Target, a NUDIX domain-containing protein from a Pseudomonadales bacterium: MLTFDDDNRRFTYRTVGILIHQGKVLLQSSPDDDYWALPGGRVEHGESALESLVREIKEEMDVVATSTRPLWIVDNHFEEFGMVCHELGMYCEVTVDPDSYIYSASEFEGVERDKDLIFRWFELAEIGETELYPAFLRQSLLNLPDELQYICHRDDT

Starting binder, a 67-residue minibinder: MFRIEILDDDGEVVATFTSESPSAQELIEEFIEARVEAIRNGVDIADAIDQFEQALRDNPDFTPDER

Co-folded model of the target and the binder:
């Protein structure tokens, strides 16, 4: 597990997938949440971030990622509720078989037994007004980079 | 050829590296995993950009752009 807590400090290493199809991006939520996020999960010990991403997509949607392309490494430092947080994220563009069932409806339920995930396609042109977190994605998803970018963000100290 | 840009908090590119290694993506992941392990062992995480950039500069498979 690549999440650590030490006193008031927390570190998390995550991997996330960006699936874009016909001007839309796939986001996930759950019934108890009032926000949206990219599909993904925590990187597991013994797996690369790309291996974890492929596994998470298969577990959550029962589809096989046919390609993954790293776009951003986001090294985010912030404070939240007295915790000093450091979140490292590997953000990858993901391709799935174009005949997959995930393209046949604007919304579908996740297949993972212990999770109540809902997946929905959102127009990229409208993503700036979507409750999508982390918030930097509302602009960055509009212009995917051609080359991998490492982004370090620190709160003012 | 593989290319990575390092951006600062304002979104400006502060360093660019290229690699002709067929394993460049795996090397980037190894650098990240080494950084995660250092954090687990109590290394100060305040210098995240400097440590990652330095790892690229120290690896002969990555070539910095001269500007």
């Amino acid at each position: 597990m690549l999440t650590f807590d030490d006193d008031n400090r927390r570190f998390t290493y995550r991997t996330v997938g960006i699936l874009i199809h016909q001007g839309k991006v796939l986001l996930q939520s759950s019934p108890d949440d009032d926000y949206w996020a990219l599909p993904g999960g925590r990187v597991e010990h013994g797996e690369s971030a790309l291996e974890s991403l492929v596994r998470e997509i298969k577990e959550e949607m029962d589809v096989v990622a046919t390609s993954t392309r790293p776009l951003w490494i986001v090294d985010n430092h912030f404070e939240e509720f007295g915790m000093v947080c450091h979140e490292l994220g590997m953000y990858c563009e993901v391709t799935v078989d174009p005949d997959s069932y995930i393209y046949s409806a604007s919304e579908f339920e996740g297949v993972e037994r212990d999770k109540d995930l809902i997946f929905r396609w959102f127009e990229l042109a409208e993503i700036g007004e979507t409750e999508l977190y982390p918030a930097f994605l509302r602009q960055s998803l509009l212009n995917l980079p051609d080359e991998l970018q490492y982004i370090c963000h620190r709160d003012d100290t | 050829m593989f290319r990575i840009e390092i951006l600062d908090d304002d979104g400006e590119v502060v360093a660019t590296f290229t690699s002709e290694s067929p394993s460049a993506q795996e090397l980037i992941e190894e650098f990240i995993e080494a950084r995660v392990e250092a954090i687990r062992n109590g290394v100060d995480i305040a210098d995240a950009i400097d440590q990652f950039e330095q790892a690229l500069r120290d690896n002969p498979d990555f070539t910095p752009d001269e500007r």

The site is mostly β-sheet. The binder's first strand pairs with target Leu148 and Tyr150 through backbone hydrogen bonds, while its first helix lies across target Phe4, Phe11, Tyr13 and Ile73. Its second helix reaches target His86, Tyr150 and Cys152. All structures and binding effects here are computed, and none has been tested experimentally.

The first variant combines I39L and I45Y. Binder Ile39 rests on target Phe11, and Ile45 on target His86. Carrying both edits, the modeled complex appears about as stable as the starting one, which remains the running best. Leu39 adds target His86 and Tyr45 adds target Arg9 and His77, but binder Val36 loses target Tyr13, perhaps offsetting the gains.

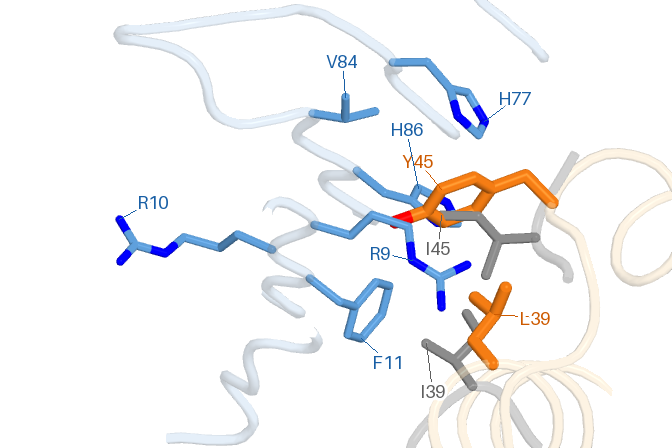
I39L and I45Y near target Phe11, His77 and His86, with old side chains gray, new ones orange and target residues blue. Dashes in these pictures mark polar contacts in a single prediction; the text goes by what most predictions agree on, which may be fewer bonds.

D9Y replaces a binder loop aspartate that lies against target His153. Per the model, it probably enhances recognition greatly, and it becomes the running best. Tyr9 packs against target Cys152 and Arg154 and hydrogen-bonds to the latter. The large ring likely covers surface that a short carboxylate cannot.

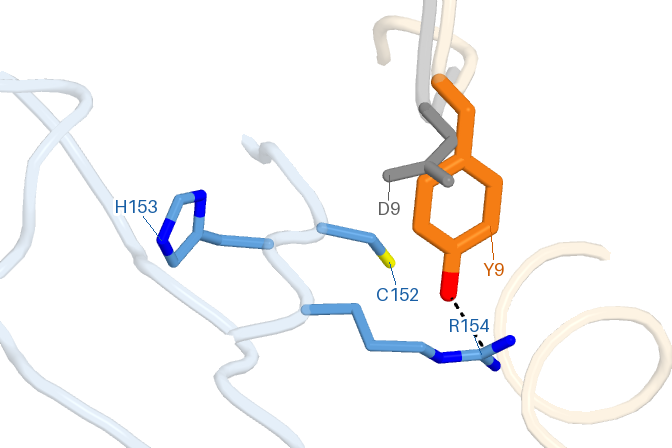
D9Y beside target Cys152, His153 and Arg154.

Next, I39L is paired with R40K. Binder Ile39 now only grazes target His86, and Arg40 leans on target Phe4. With these introduced, predicted affinity falls sharply. The model finds no reliable placement for the binder, so contacts cannot explain why such conservative edits cost so much.

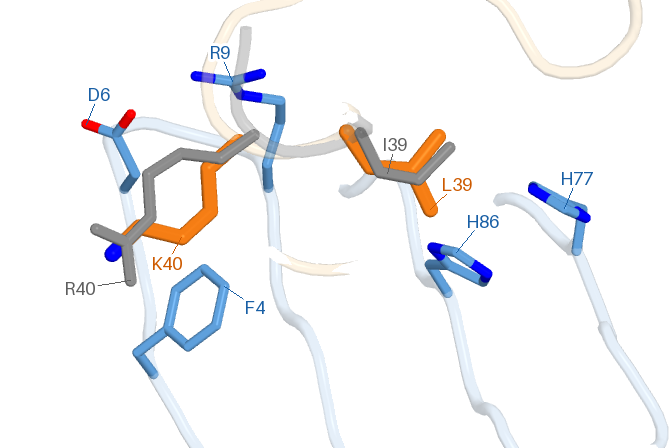
I39L and R40K overlaid on the earlier pose, near target Phe4 and His86.

R35Q with I39L changes the same isoleucine and removes binder Arg35's salt bridge to target Asp75. Under this pair, predicted affinity goes down. Gln35 hydrogen-bonds to target Tyr150 and Leu39 meets target Phe11 and His86, but binder Val36 loses target Phe4. The helix may sit less snugly.

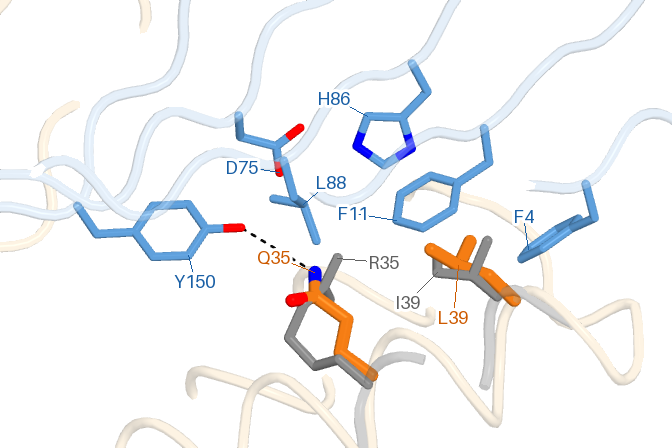
R35Q and I39L near target Phe11, Asp75 and Tyr150, with the old binder overlaid on the new pose.

I4L and R40K alter binder residues that contact target Leu148 and Phe4, respectively. The model marks the pair as affinity-reducing. Both contacts survive and Leu4 adds target Gln149, yet binder Val36 again loses target Phe4. Leucine may suit the strand less than β-branched isoleucine, or lysine may cover the ring less well than arginine.

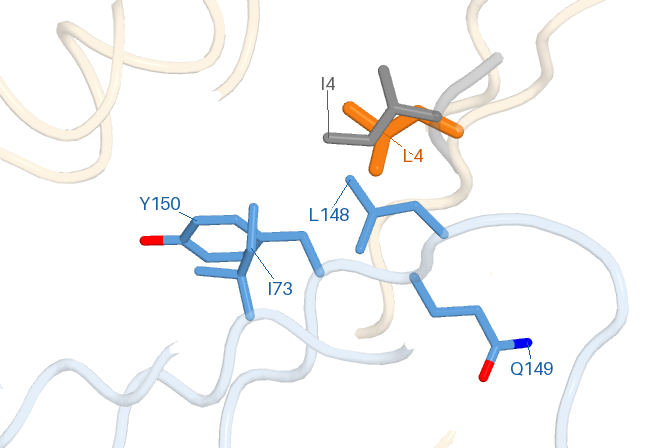
I4L beside target Leu148, Gln149 and Tyr150.

R35Q alone gives up the salt bridge to target Asp75. It is predicted to be roughly binding-neutral and is not kept. Gln35 contacts target Leu88 and hydrogen-bonds to target Tyr150, which plausibly compensates. This points to I39L as the liability when the two are combined.

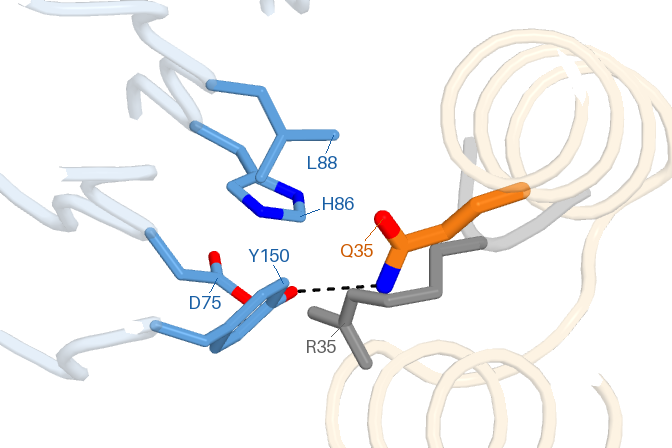
R35Q among target Asp75, Leu88 and Tyr150.

E29V and R35Y remove that salt bridge along with binder Glu29's hydrogen bond to the backbone of target Ala49. Carrying them, the modeled complex appears far less stable than the running best. No dependable pose emerges. Valine cannot make the hydrogen bond and tyrosine may crowd the interface, but their effects are inseparable.

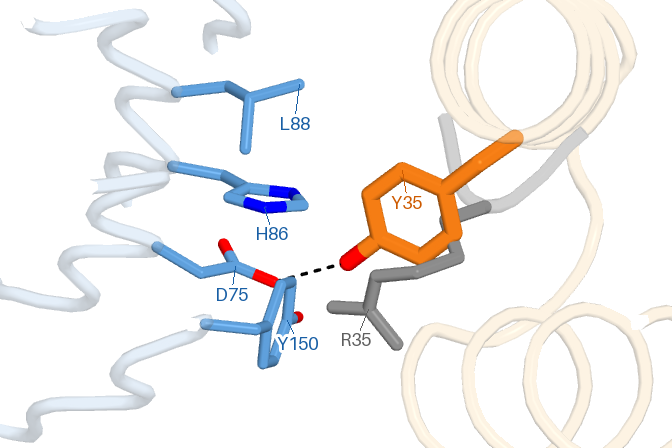
R35Y among target Asp75, Leu88 and Tyr150.

E29Y and R40W put aromatics where the binder meets target Ala49 and Phe4. Per the model, they probably impair recognition severely. The binder's position becomes uncertain, possibly because one or both rings are too bulky.

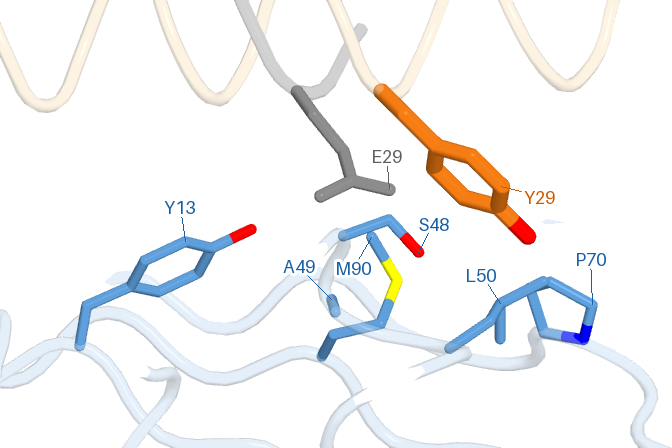
E29Y near target Ala49, Leu50 and Pro70.

E5I comes with I49R. Binder Glu5 pairs with the target strand and hydrogen-bonds to target Gln149, while Ile49 touches target Cys152. With both introduced, predicted affinity rises, giving a new running best. Ile5 retains the backbone pairing and Arg49 spans target Tyr150 and Cys152, although binder Tyr9 loses its bond to target Arg154. Isoleucine's preference for strands and arginine's reach could each contribute.

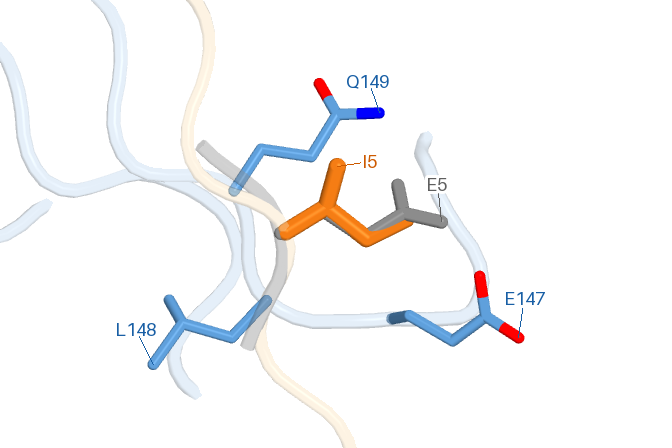
E5I beside target Glu147, Leu148 and Gln149.

I32H edits the binder residue seated on target Tyr13 and Ile73. Under it, predicted affinity goes down steeply, and the model cannot settle on a pose. A polar imidazole is probably costly to bury against this hydrophobic patch.

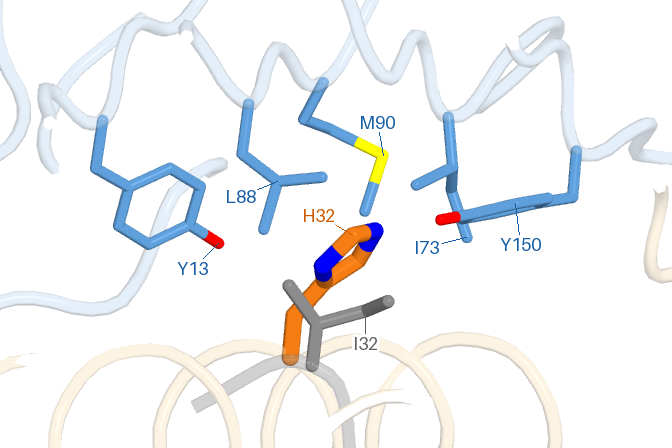
I32H facing target Tyr13, Ile73, Leu88 and Met90.

D8E and I45V change binder residues that only brush target Cys152 and His86, respectively. The model marks them as strongly affinity-reducing. Both new side chains remain marginal, while binder Tyr9 trades its packing on target Cys152 for a backbone hydrogen bond. A shifted loop may be responsible, though these small changes hardly explain the size of the drop.

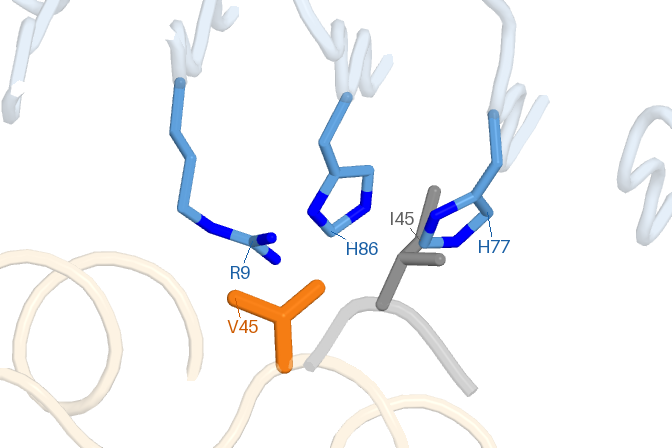
I45V near target His77 and His86, with the old binder overlaid on the new pose.

D8V alone tests the binder aspartate that skims target Cys152. It is a large predicted loss for binding, with no trustworthy pose. Since Asp8 contributes so little contact, its role may be to shape the turn that presents binder Tyr9.

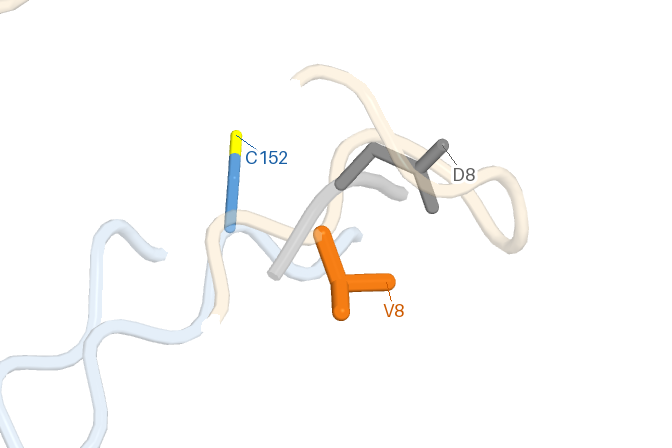
D8V near target Cys152.

Q25L and I32N replace the binder's contacts with target Pro70 and with the Tyr13–Ile73 patch. Carrying them, the modeled complex appears much less stable than the running best, and its arrangement is unresolved. Asn32 would bury a polar group as histidine does, though Leu25 may share the blame.

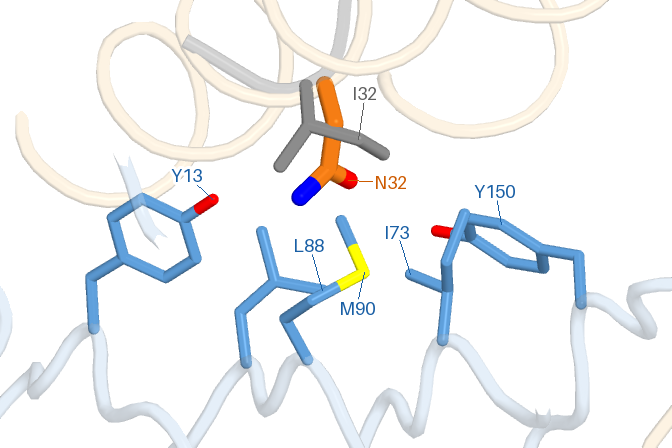
I32N overlaid on the earlier pose, facing target Tyr13 and Ile73.

F2L is combined with R35Q. Binder Phe2 rests on target Leu148, and Arg35 now makes only glancing contact with target Asp75 and Tyr150. Per the model, the pair probably enhances recognition, and it becomes the running best. Leu2 has no consistent partner, while Gln35 again engages target Leu88 and Tyr150. Binder Ile45 gains target His77, and binder Arg49 forms a salt bridge with target Asp75. Removing Arg35 may make room for that bridge, but neither edit is isolated in this background.

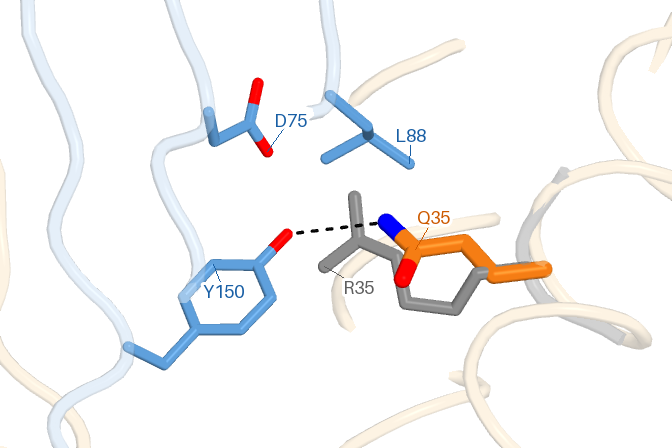
R35Q among target Asp75, Leu88 and Tyr150.

I45R and R49Q edit the second helix, where binder Ile45 contacts target His77 and His86, and Arg49 contacts target Asp75, Tyr150 and Cys152. With these introduced, predicted affinity falls. Gln49 keeps the packing without the salt bridge, Arg45 approaches target Arg9, and binder Tyr9 loses target His77. Charge repulsion and the lost interactions may all matter.

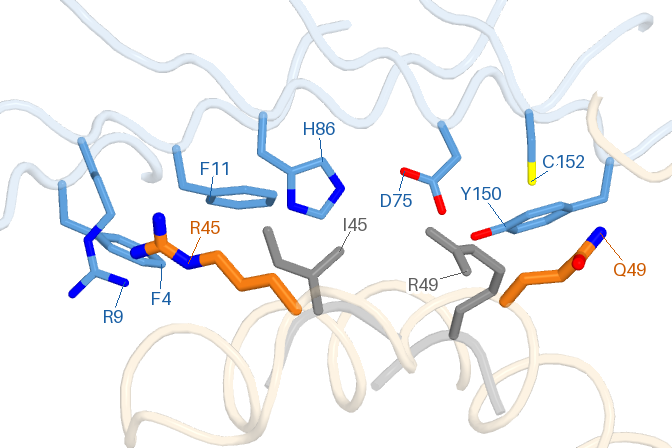
I45R and R49Q near target Arg9, Asp75, His86 and Tyr150.

I32L and I45P alter the binder residues on target Tyr13 and Ile73 and on target His77 and His86. Under them, predicted affinity goes up, and both are carried forward. Leu32 keeps both partners, Pro45 keeps His86, and binder Phe52 gains target Ile73. Binder Tyr9 no longer packs on target His77 and Arg49 loses its salt bridge, so that bridge appears dispensable. Leucine preserves hydrophobic burial and proline can suit the start of a helix, so either might help.

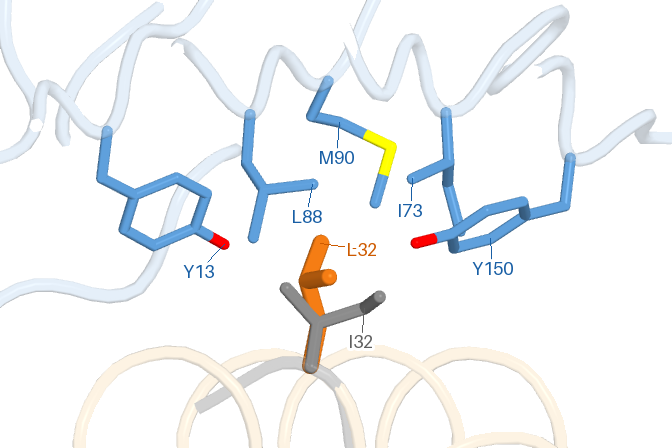
I32L facing target Tyr13, Ile73, Leu88 and Met90.

D8S and E29R change the binder aspartate at the fringe of target Cys152 and the glutamate now lying against target Leu50. The model marks them as strongly affinity-reducing and offers no convincing pose. A disturbed turn, the reversed charge, or both could be responsible.

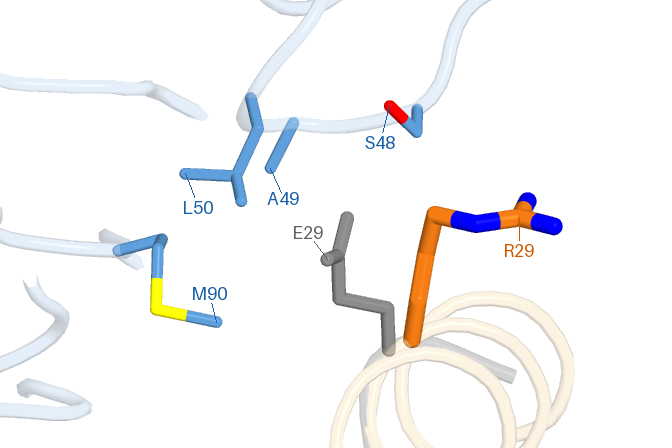
E29R overlaid on the earlier pose, near target Ala49 and Leu50.

The overall best design carries F2L, E5I, D9Y, I32L, R35Q, I45P and I49R. It is predicted to bind far better than the start, with a confidently modeled interface.

Final binder: MLRIIILDYDGEVVATFTSESPSAQELIEEFLEAQVEAIRNGVDPADARDQFEQALRDNPDFTPDER

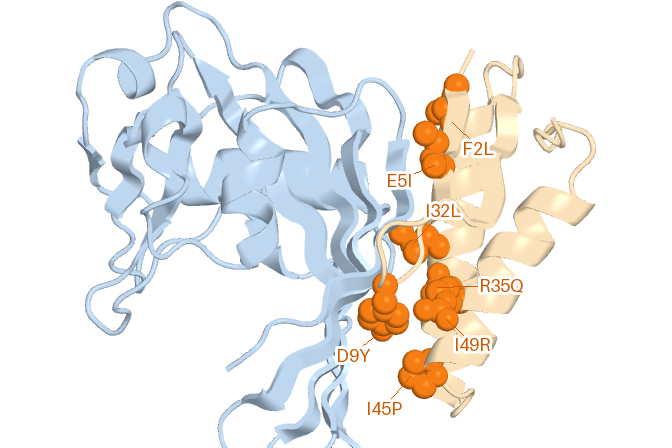
The final complex, with the target pale blue, the binder pale orange and the changed side chains as orange spheres.

The predictions favor a binder whose residues 3 to 7 pair with the target strand at Leu148 and Tyr150, followed by Asp8 and a tyrosine at position 9 that covers target Cys152 to Arg154 and hydrogen-bonds to target His77. That tyrosine is the clearest single gain.

On the first helix, they favor an aliphatic side chain at 32 against target Tyr13 and Ile73, with Val36, Ile39 and Arg40 retained over the target's aromatic cluster. Glutamine at 35 suits target Leu88 and Tyr150. On the second helix, they favor proline at 45 by target His86, and Arg49 and Phe52 around target Tyr150, although the proline and arginine each arrive with another edit.

The predictions argue against polar residues at binder position 32 and against replacing Asp8. With less certainty, because the evidence comes from paired edits, they also discourage replacing Glu29 or Arg40, using leucine at 39, and placing a positive charge at 45 beside target Arg9.